# Design review: a minibinder against Chloroflexota RuvC

The target is the crossover junction endodeoxyribonuclease RuvC from Chloroflexota, a member of the enzyme family that resolves Holliday junctions.

Target sequence: MRILGVDPGTVNLGYGIVNGEEEMHMVDCGAISVSSRVPMEERLRSLYDGLSQIIANHRPSEVAIEDPFIGHNVRSAFAIGRAQAIAILAAANKGLPVHYYSPTRIKQQITGYGQSDKQQVQEMVRIQLGLTELPQPSDAADALAVAICHIQQSRLNRWLTEHGSK

The starting design is a helical minibinder of 73 residues: MKEFITEEFKEYYKRILKEFKDAAKRKGHKHLVEYLERLIKRLDDDDNSEEDIIFIIVQLDFAIDKLEKFLSQ

This is the structural model for those sequences.
């Protein structure tokens, strides 16, 4: 499986692509940066075009997106960020399944602690992916963490299907 | 049908985690030491669900070779 992880943001949208068959291997990571001085409609178009190109270039099988509102008693329809909506649309237009992970869950799975700081997340992403250097920018490291989290969940789901399902 | 996790199974993986933790401590990898300590604590926690324990075991099985390689350098 190849997972595109997304850390949605209106100024910087982080992305990370991880192969998760036998070992996890980073394929690519980065951020789509759009100036806050550009009109919102043009910023959203740039984010969509950039994500669509990343999906076309790397052909991930699934998309994992950070969603800060999962598990909260909040009106989620109005709380979905514009950048998140663009990432969902880009995935949907390519027919890719989308999975959502809360920031607390991502941190818990990556570092063992749901309130970890960025340095802890970055170092554990580096170690888990076998990288020689910290992923940059920090938005890219966060997006890689989302992809790792989904691969870990997929491994658990496969194990449960093989050993415990009825 | 999730009732096959035994104390022997948990103790086996706790020993593996402790060996990796000691190696990480000798190499000065502070964040990895903290991560491994948190996993050990979760395996010891009687309040954890069987699914949480299975998650740790599955991730460790995938990570053993990479951790050995990283810590042997």
């Amino acid at each position: 499986m190849r997972i595109l992880g997304v850390d949605p943001g209106t100024v910087n949208l982080g992305y990370g692509i991880v192969n998760g068959e036998e070992e996890m291997h980073m394929v690519d990571c980065g951020a789509i940066s759009v100036s806050s001085r550009v009109p919102m409609e043009e910023r959203l178009r740039s984010l969509y075009d950039g994500l669509s190109q990343i999906i076309a270039n790397h052909r991930p099988s699934e998309v994992a997106i950070e969603d800060p509102f999962i598990g909260h008693n909040v009106r989620s329809a109005f709380a979905i960020g514009r950048a998140q909506a663009i990432a969902i649309l880009a995935a949907a237009n390519k027919g890719l399944p989308v999975h959502y992970y809360s920031p607390t869950r991502i941190k818990q799975q990556i570092t063992g602690y749901g309130q970890s700081d960025k340095q802890q997340v970055q170092e554990m992403v580096r170690i888990q992916l076998g990288l020689t250097e910290l992923p940059q920018p920090s938005d890219a490291a966060d997006a890689l963490a989302v992809a790792i989290c989904h691969i870990q969940q997929s491994r658990l789901n496969r194990w449960l299907t093989e050993h415990g399902s009825k | 049908m999730k009732e096959f996790i035994t104390e022997e199974f948990k103790e086996y993986y706790k020993r593996i985690l402790k060996e990796f933790k000691d190696a990480a401590k000798r190499k000065g990898h502070k964040h990895l030491v903290e991560y491994l300590e948190r996993l050990i604590k979760r395996l010891d926690d009687d309040d954890n669900s069987e699914e949480d324990i299975i998650f740790i075991i599955v991730q460790l099985d995938f990570a053993i070779d990479k951790l050995e390689k990283f810590l042997s350098q």

The site is largely helical, spanning target residues Gln108 to Gln128 and Gln152 to Leu160, with Met24 on a neighboring strand. The binder meets it mainly through its second and third helices.

Every structure and binding effect described here is computed, and none is measured. Each round mutates the best design so far, the incumbent, and is compared with it.

## Round 1: Arg42Leu and Gln59Tyr

Engineered into the starting design, Arg42Leu and Gln59Tyr roughly preserve predicted binding. Leu42 rests on the target's Tyr113, where arginine only grazed Gln108. Tyr59 trades a backbone hydrogen bond with target Gln152 for one with Ile110, and lies along Gln109 to Gly112. The binder shifts, and its His31 and Glu34 lose hold of target Gln120, so gains and losses may cancel. The incumbent stays.

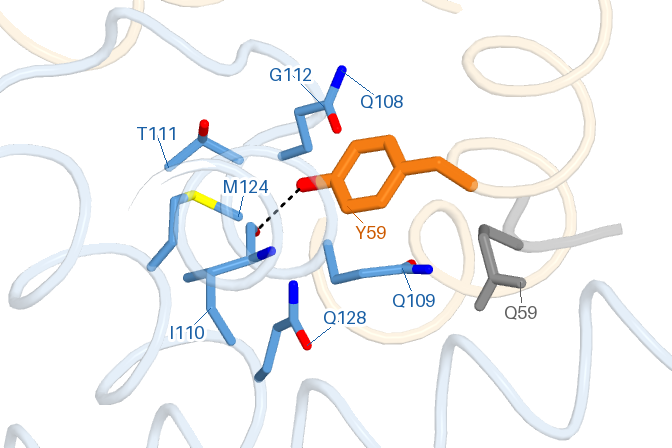
Gln59Tyr near target Gln109 to Gly112, with the old side chain gray, the new one orange and target residues blue. These views use one predicted model apiece and draw its polar contacts as dashes; the text counts only contacts that most of the models share.

## Round 2: Arg38Val and Phe55Ile

Introduced into the incumbent, Arg38Val and Phe55Ile produce a predicted loss in binding. The variant cannot be placed reliably and is dropped. Valine cannot make arginine's side-chain hydrogen bond to the target's Thr111 backbone, and isoleucine offers less surface than the ring that covered Gln109, Gln152 and Leu156. Either could be responsible.

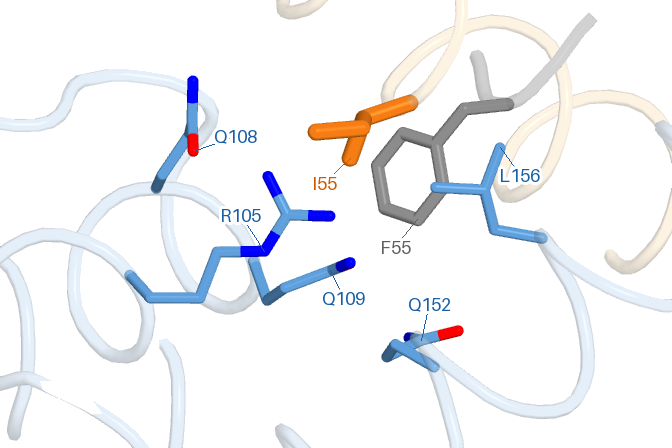
Phe55Ile with target Gln109, Gln152 and Leu156.

## Round 3: Lys2Arg, Ala23Ser, Glu51Thr and Lys66Ala

With Lys2Arg, Ala23Ser, Glu51Thr and Lys66Ala, binding is expected to stay about level with the incumbent. Binder positions 2 and 23 contribute little contact before or after. Thr51 only brushes target Leu156, and Ala66 gives up lysine's hydrogen bonds to the target's Met24 and Gln128 backbones. Those bonds appear dispensable at this stage. None of the mutations is kept.

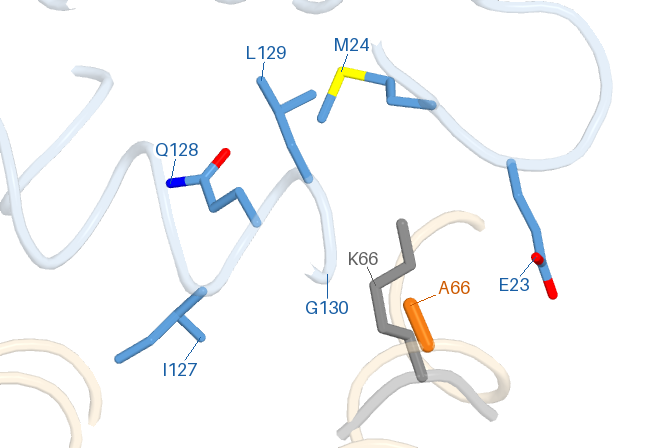
Lys66Ala with target Met24 and Gln128.

## Round 4: Phe4Trp and Phe62Trp

Phe4Trp and Phe62Trp push predicted binding downward. Phe4 had no stable contact with the target, while Phe62 lay against its Arg155. The larger indole rings may crowd the interface or the binder's own fold, but no dependable pose is available to show which. Both are discarded.

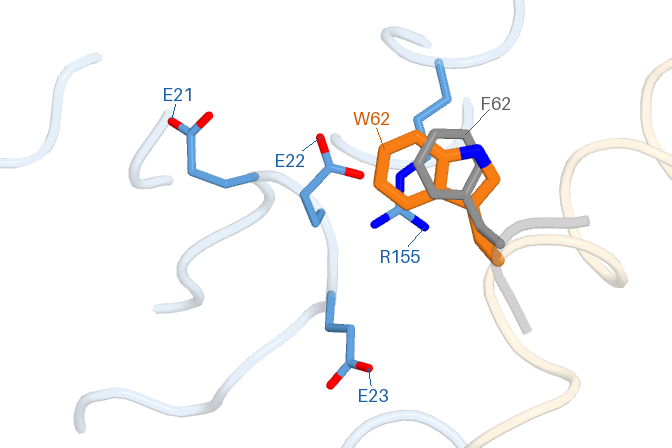
Phe62Trp with target Glu21 to Glu23 and Arg155.

## Round 5: Glu51Asp

Glu51Asp leaves the design a weaker predicted binder. Glutamate leaned on target Leu156, and the variant's placement is uncertain. Lost contact alone is a poor explanation, since threonine was tolerated within round 3. Aspartate may bring its charge too near the leucine or destabilize the binder's helix. Glu51 stays.

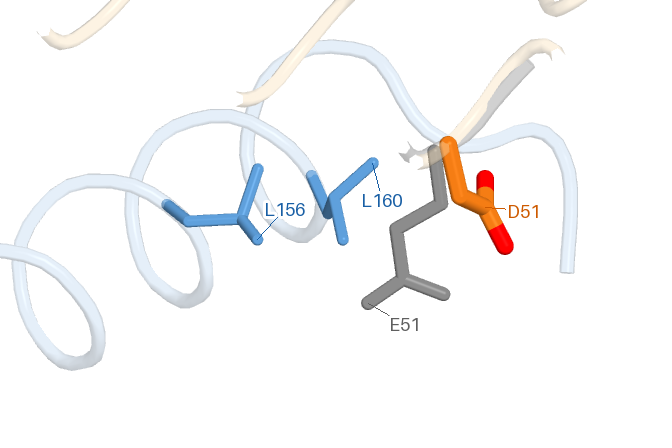
Glu51Asp with target Leu156 and Leu160.

## Round 6: Arg38Asn

The predicted effect of Arg38Asn is favorable for binding. Asparagine keeps the hydrogen bond to the target's Thr111 backbone and the contact with Gly112, but no longer reaches Tyr113. The binder's Arg42 now settles against target Gln108 and bonds to the Gly112 backbone, while Glu51 slips off Leu156. A compact amide plausibly suits this exposed backbone and leaves room for Arg42. This variant becomes the incumbent.

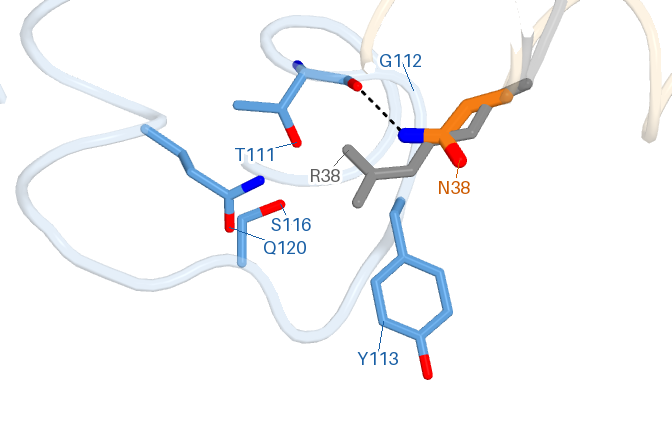
Arg38Asn with target Thr111, Gly112 and Tyr113.

## Round 7: Tyr35Gln and Phe55Tyr

Engineered into the new incumbent, Tyr35Gln and Phe55Tyr sharply loosen predicted binding. No credible pose emerges, and neither is retained. Glutamine removes the ring that covered target Ile110, Thr111 and Met124, while Tyr55 adds a hydroxyl that may lack a partner. Both make greasy contact residues more polar, a possible source of the loss.

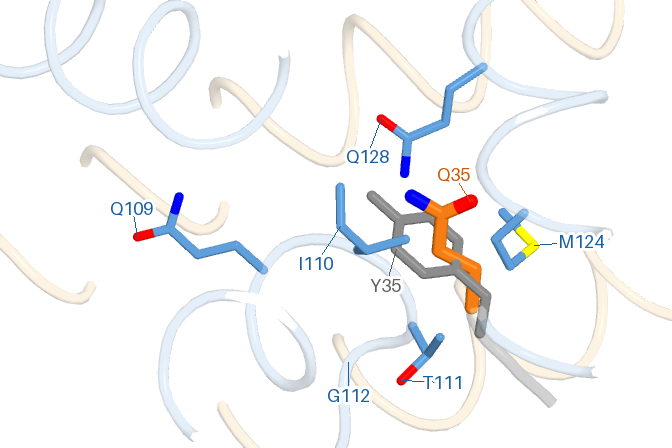
Tyr35Gln, laid onto the earlier design's pose, with target Ile110, Thr111 and Met124.

## Round 8: Met1Ile and Ile54Val

Met1Ile and Ile54Val produce essentially no net change in predicted binding. Ile1 touches target Leu160 as methionine did, and Val54 keeps the contact with Trp159 while adding Leu156. This hydrophobic patch seems to accept modest changes in aliphatic shape. The incumbent is unchanged.

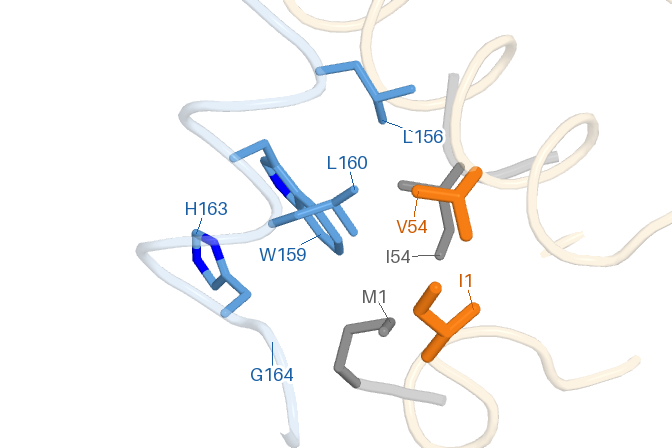
Ile54Val and Met1Ile with target Leu156, Trp159 and Leu160.

## Round 9: Tyr35Ile and Ile54Arg

With Tyr35Ile and Ile54Arg, binding is expected to fall far below the incumbent's. The binder's position is unresolved, and the pair is rejected. Isoleucine may be too short to replace the tyrosine ring against target Ile110 and Met124, and arginine puts a charge where a hydrophobic side chain met Trp159. Their separate effects are unknown.

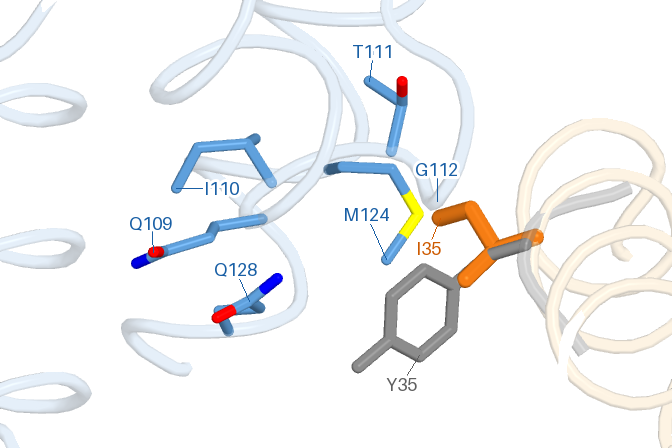
Tyr35Ile, laid onto the earlier design's pose, with target Ile110, Thr111 and Met124.

## Round 10: Met1Thr, Asn38Gln, Arg42His and Val58Leu

Met1Thr, Asn38Gln, Arg42His and Val58Leu push predicted binding steeply downward. No trustworthy complex results, and the set is dropped. Lengthening residue 38 and shortening residue 42 could disrupt their bonds to the target backbone at Gln108, Thr111 and Gly112. Thr1 also offers less hydrophobic surface to target Leu160, and Leu58 changes the shape presented to Arg155 and Trp159.

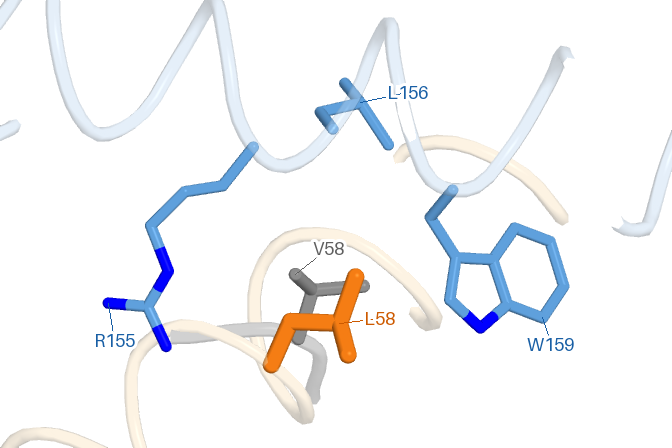
Val58Leu with target Arg155, Leu156 and Trp159.

## Round 11: Arg42Lys

Arg42Lys leaves the design a weaker binder in the prediction. Arginine donated hydrogen bonds to the backbones of target Gln108 and Gly112, whereas lysine only skims them. Charge is conserved, so the guanidinium's ability to bridge separate carbonyls probably matters here. Leucine was tolerated within round 1, but those bonds had not yet formed. Arg42 stays.

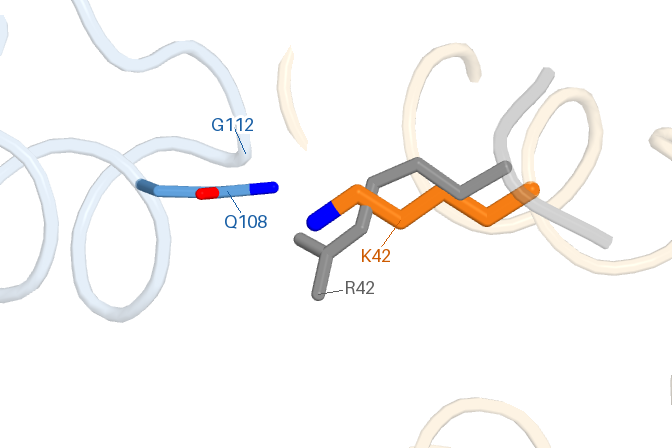
Arg42Lys with target Gln108 and Gly112.

## Round 12: Phe4Arg, Arg42Ser, Ile54Val and Phe62Gln

The predicted effect of Phe4Arg, Arg42Ser, Ile54Val and Phe62Gln is strongly unfavorable. The variant has no reliable placement and is set aside. Serine is too short for arginine's bridge, and the rings against target Trp159 and Arg155 give way to polar side chains. Val54, tolerated in round 8, is the least likely cause.

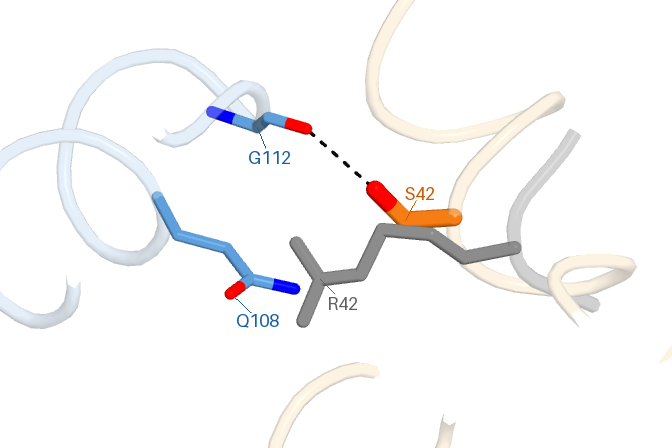
Arg42Ser with target Gln108 and Gly112.

## Round 13: His31Leu, Asn38Trp, Ile54Leu and Phe62Tyr

Built into the incumbent, His31Leu, Asn38Trp, Ile54Leu and Phe62Tyr loosen predicted binding. The pose is doubtful, and none is kept. Trp38 puts bulk where a small amide met the target backbone, and Leu31 removes a polar ring beside target Gln120 and Glu123. The changes facing Trp159 and Arg155 are more conservative but cannot be excluded.

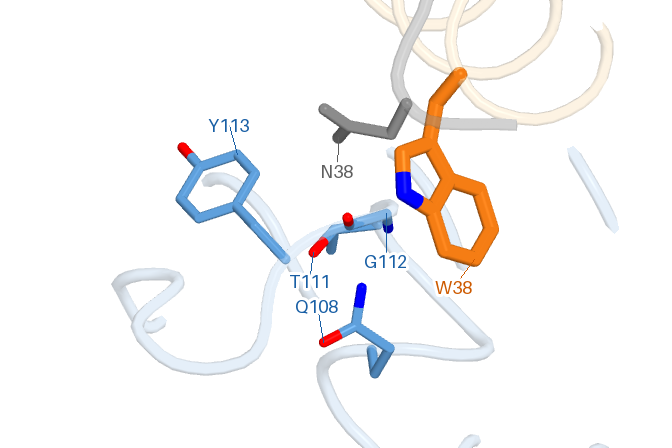
Asn38Trp with target Thr111, Gly112 and Tyr113.

## Round 14: His31Tyr and Phe62Leu

Introduced into the incumbent, His31Tyr and Phe62Leu produce a large gain in predicted binding. Tyr31 keeps histidine's contacts with target Gln120 and Glu123. Phe62 lay only against Arg155, but Leu62 also nestles among Met24, Ile151 and Gln152. A smaller, branched side chain may enter a recess that a rigid ring cannot, although the tyrosine's share is not separable.

Elsewhere, the binder's Glu51 meets target Leu156 and Leu160, and Asn38 moves its hydrogen bond from Thr111 to Gly112. Arg42 loses its Gly112 bond and its packing with Gln108. This variant becomes the incumbent.

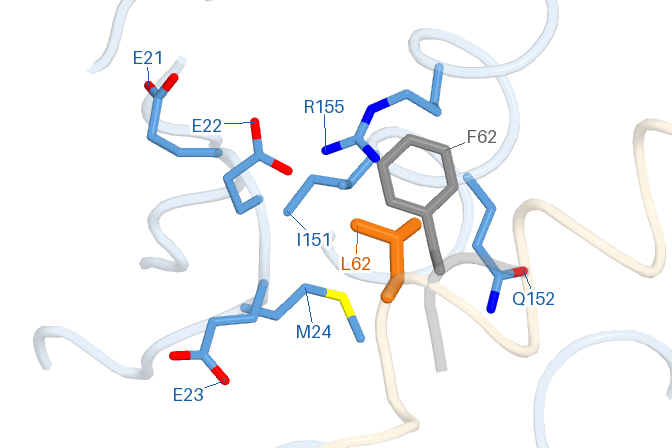
Phe62Leu with target Met24, Ile151, Gln152 and Arg155.

## Round 15: Tyr31Ala, Glu34Arg, Tyr35Leu and Phe70Gly

With Tyr31Ala, Glu34Arg, Tyr35Leu and Phe70Gly, binding is expected to decrease greatly. The variant finds no convincing pose and is dropped. It strips the aromatic cover from target Ile110, Glu123, Met124 and Ile127, and reverses the charge of the residue bonded to Gln120. Every replacement of Tyr35 has accompanied a large loss, though always alongside other mutations.

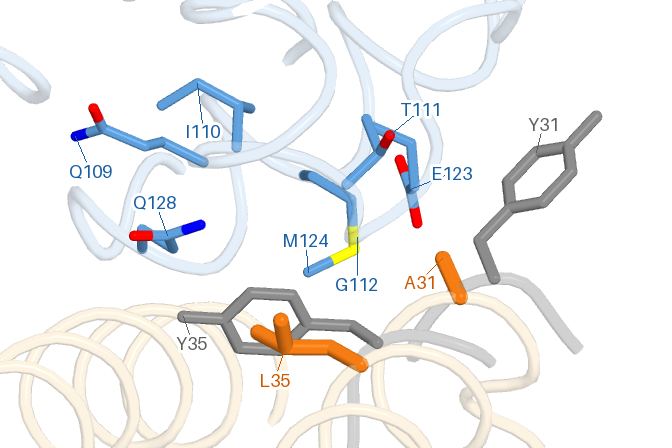
Tyr35Leu and Tyr31Ala, laid onto the earlier design's pose, with target Ile110, Thr111, Glu123 and Met124.

## Round 16: Lys2Arg, Val58Ile, Asp61Glu and Asp65Gly

Lys2Arg, Val58Ile, Asp61Glu and Asp65Gly push predicted binding upward. Ile58 adds target Leu156 to valine's contacts with Gln152 and Arg155. Asp65 sat near the like-charged target Glu23; glycine removes that charge and bonds to Glu23 through its backbone. Arg2 stays off the interface, and Glu61 only grazes target Glu22 and Glu23.

The binder also gains a backbone-to-backbone bond from Leu62 to target Met24, and contacts from Glu50 to Trp159 and Ala63 to Gln128. Relieved repulsion and fuller packing are plausible causes, though neither is isolated. All four mutations enter the incumbent.

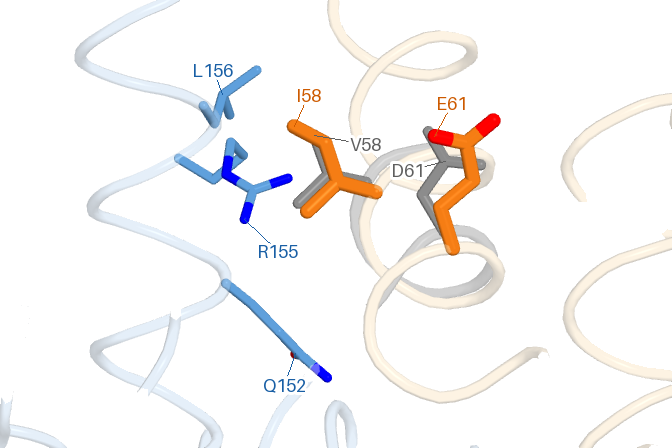
Val58Ile and Asp61Glu with target Gln152, Arg155 and Leu156.

## Round 17: Glu50Pro, Ile54Val, Lys66Tyr and Phe70Tyr

Glu50Pro, Ile54Val, Lys66Tyr and Phe70Tyr leave the design a much weaker predicted binder. Lys66 had come to form a salt bridge with target Glu23 and hydrogen bonds with Met24 and His25; tyrosine loses these and lies against Ile127 and Gln128. Pro50 leaves target Trp159, and the binder's His29 releases Glu123. Val54 keeps its contacts, and Tyr70 adds a bond to target Arg126.

The lysine's network, richer than when alanine was tolerated in round 3, may explain part of the loss, as may proline's effect on the helix. The incumbent stands.

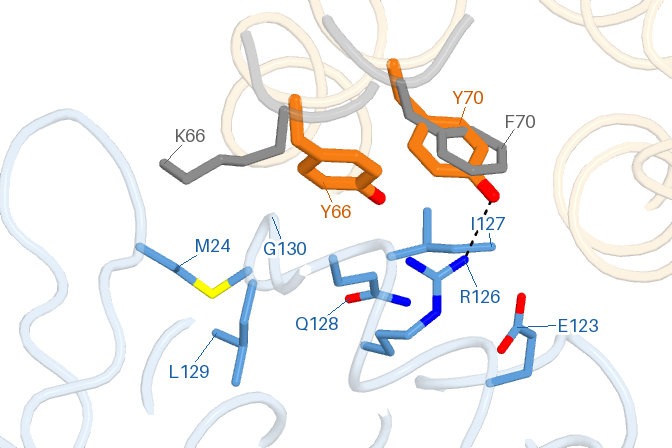
Lys66Tyr and Phe70Tyr with target Met24 and Arg126 to Gly130.

## The final design

The best design comes from round 16 and carries Lys2Arg, His31Tyr, Arg38Asn, Val58Ile, Asp61Glu, Phe62Leu and Asp65Gly. It is predicted to bind far better than the start, with a confidently modelled interface.

Final sequence: MREFITEEFKEYYKRILKEFKDAAKRKGHKYLVEYLENLIKRLDDDDNSEEDIIFIIIQLELAIGKLEKFLSQ

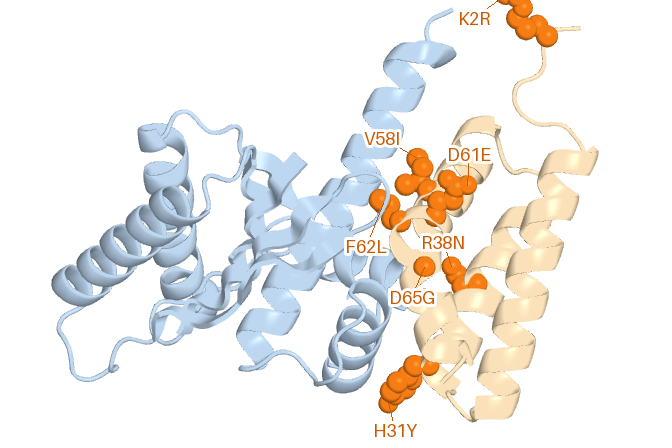
The whole final complex, with the target pale blue, the binder pale orange and side chains that differ from the start as orange spheres.

## What this target wants from a binder

On the binder's second helix, the predictions favor Tyr31 against target Gln120 and Glu123, Glu34 bonded to Gln120, and Tyr35 over Ile110, Thr111 and Met124. A short amide at binder position 38 suits the target backbone around Gly112. Arginine is preferred to lysine at position 42 when it can bridge that backbone, although it is not a steady contact in the final design.

On the third helix, they favor hydrophobic side chains fitted to the target: isoleucine or valine at 54 against Leu156 and Trp159, Phe55 across Gln109 and Gln152, Ile58 against Arg155 and Leu156, and Leu62 beside Met24 and Ile151. Near the target's acidic Glu23, the favored arrangement is an uncharged Gly65 with Lys66, while Phe70 covers Ile127.

The predictions disfavor aspartate at binder position 51. With less certainty, because these changes came in groups, they also argue against losing the ring at 35, adding bulk at 38 or 62, and placing polar or charged groups at 54, 55 or 62.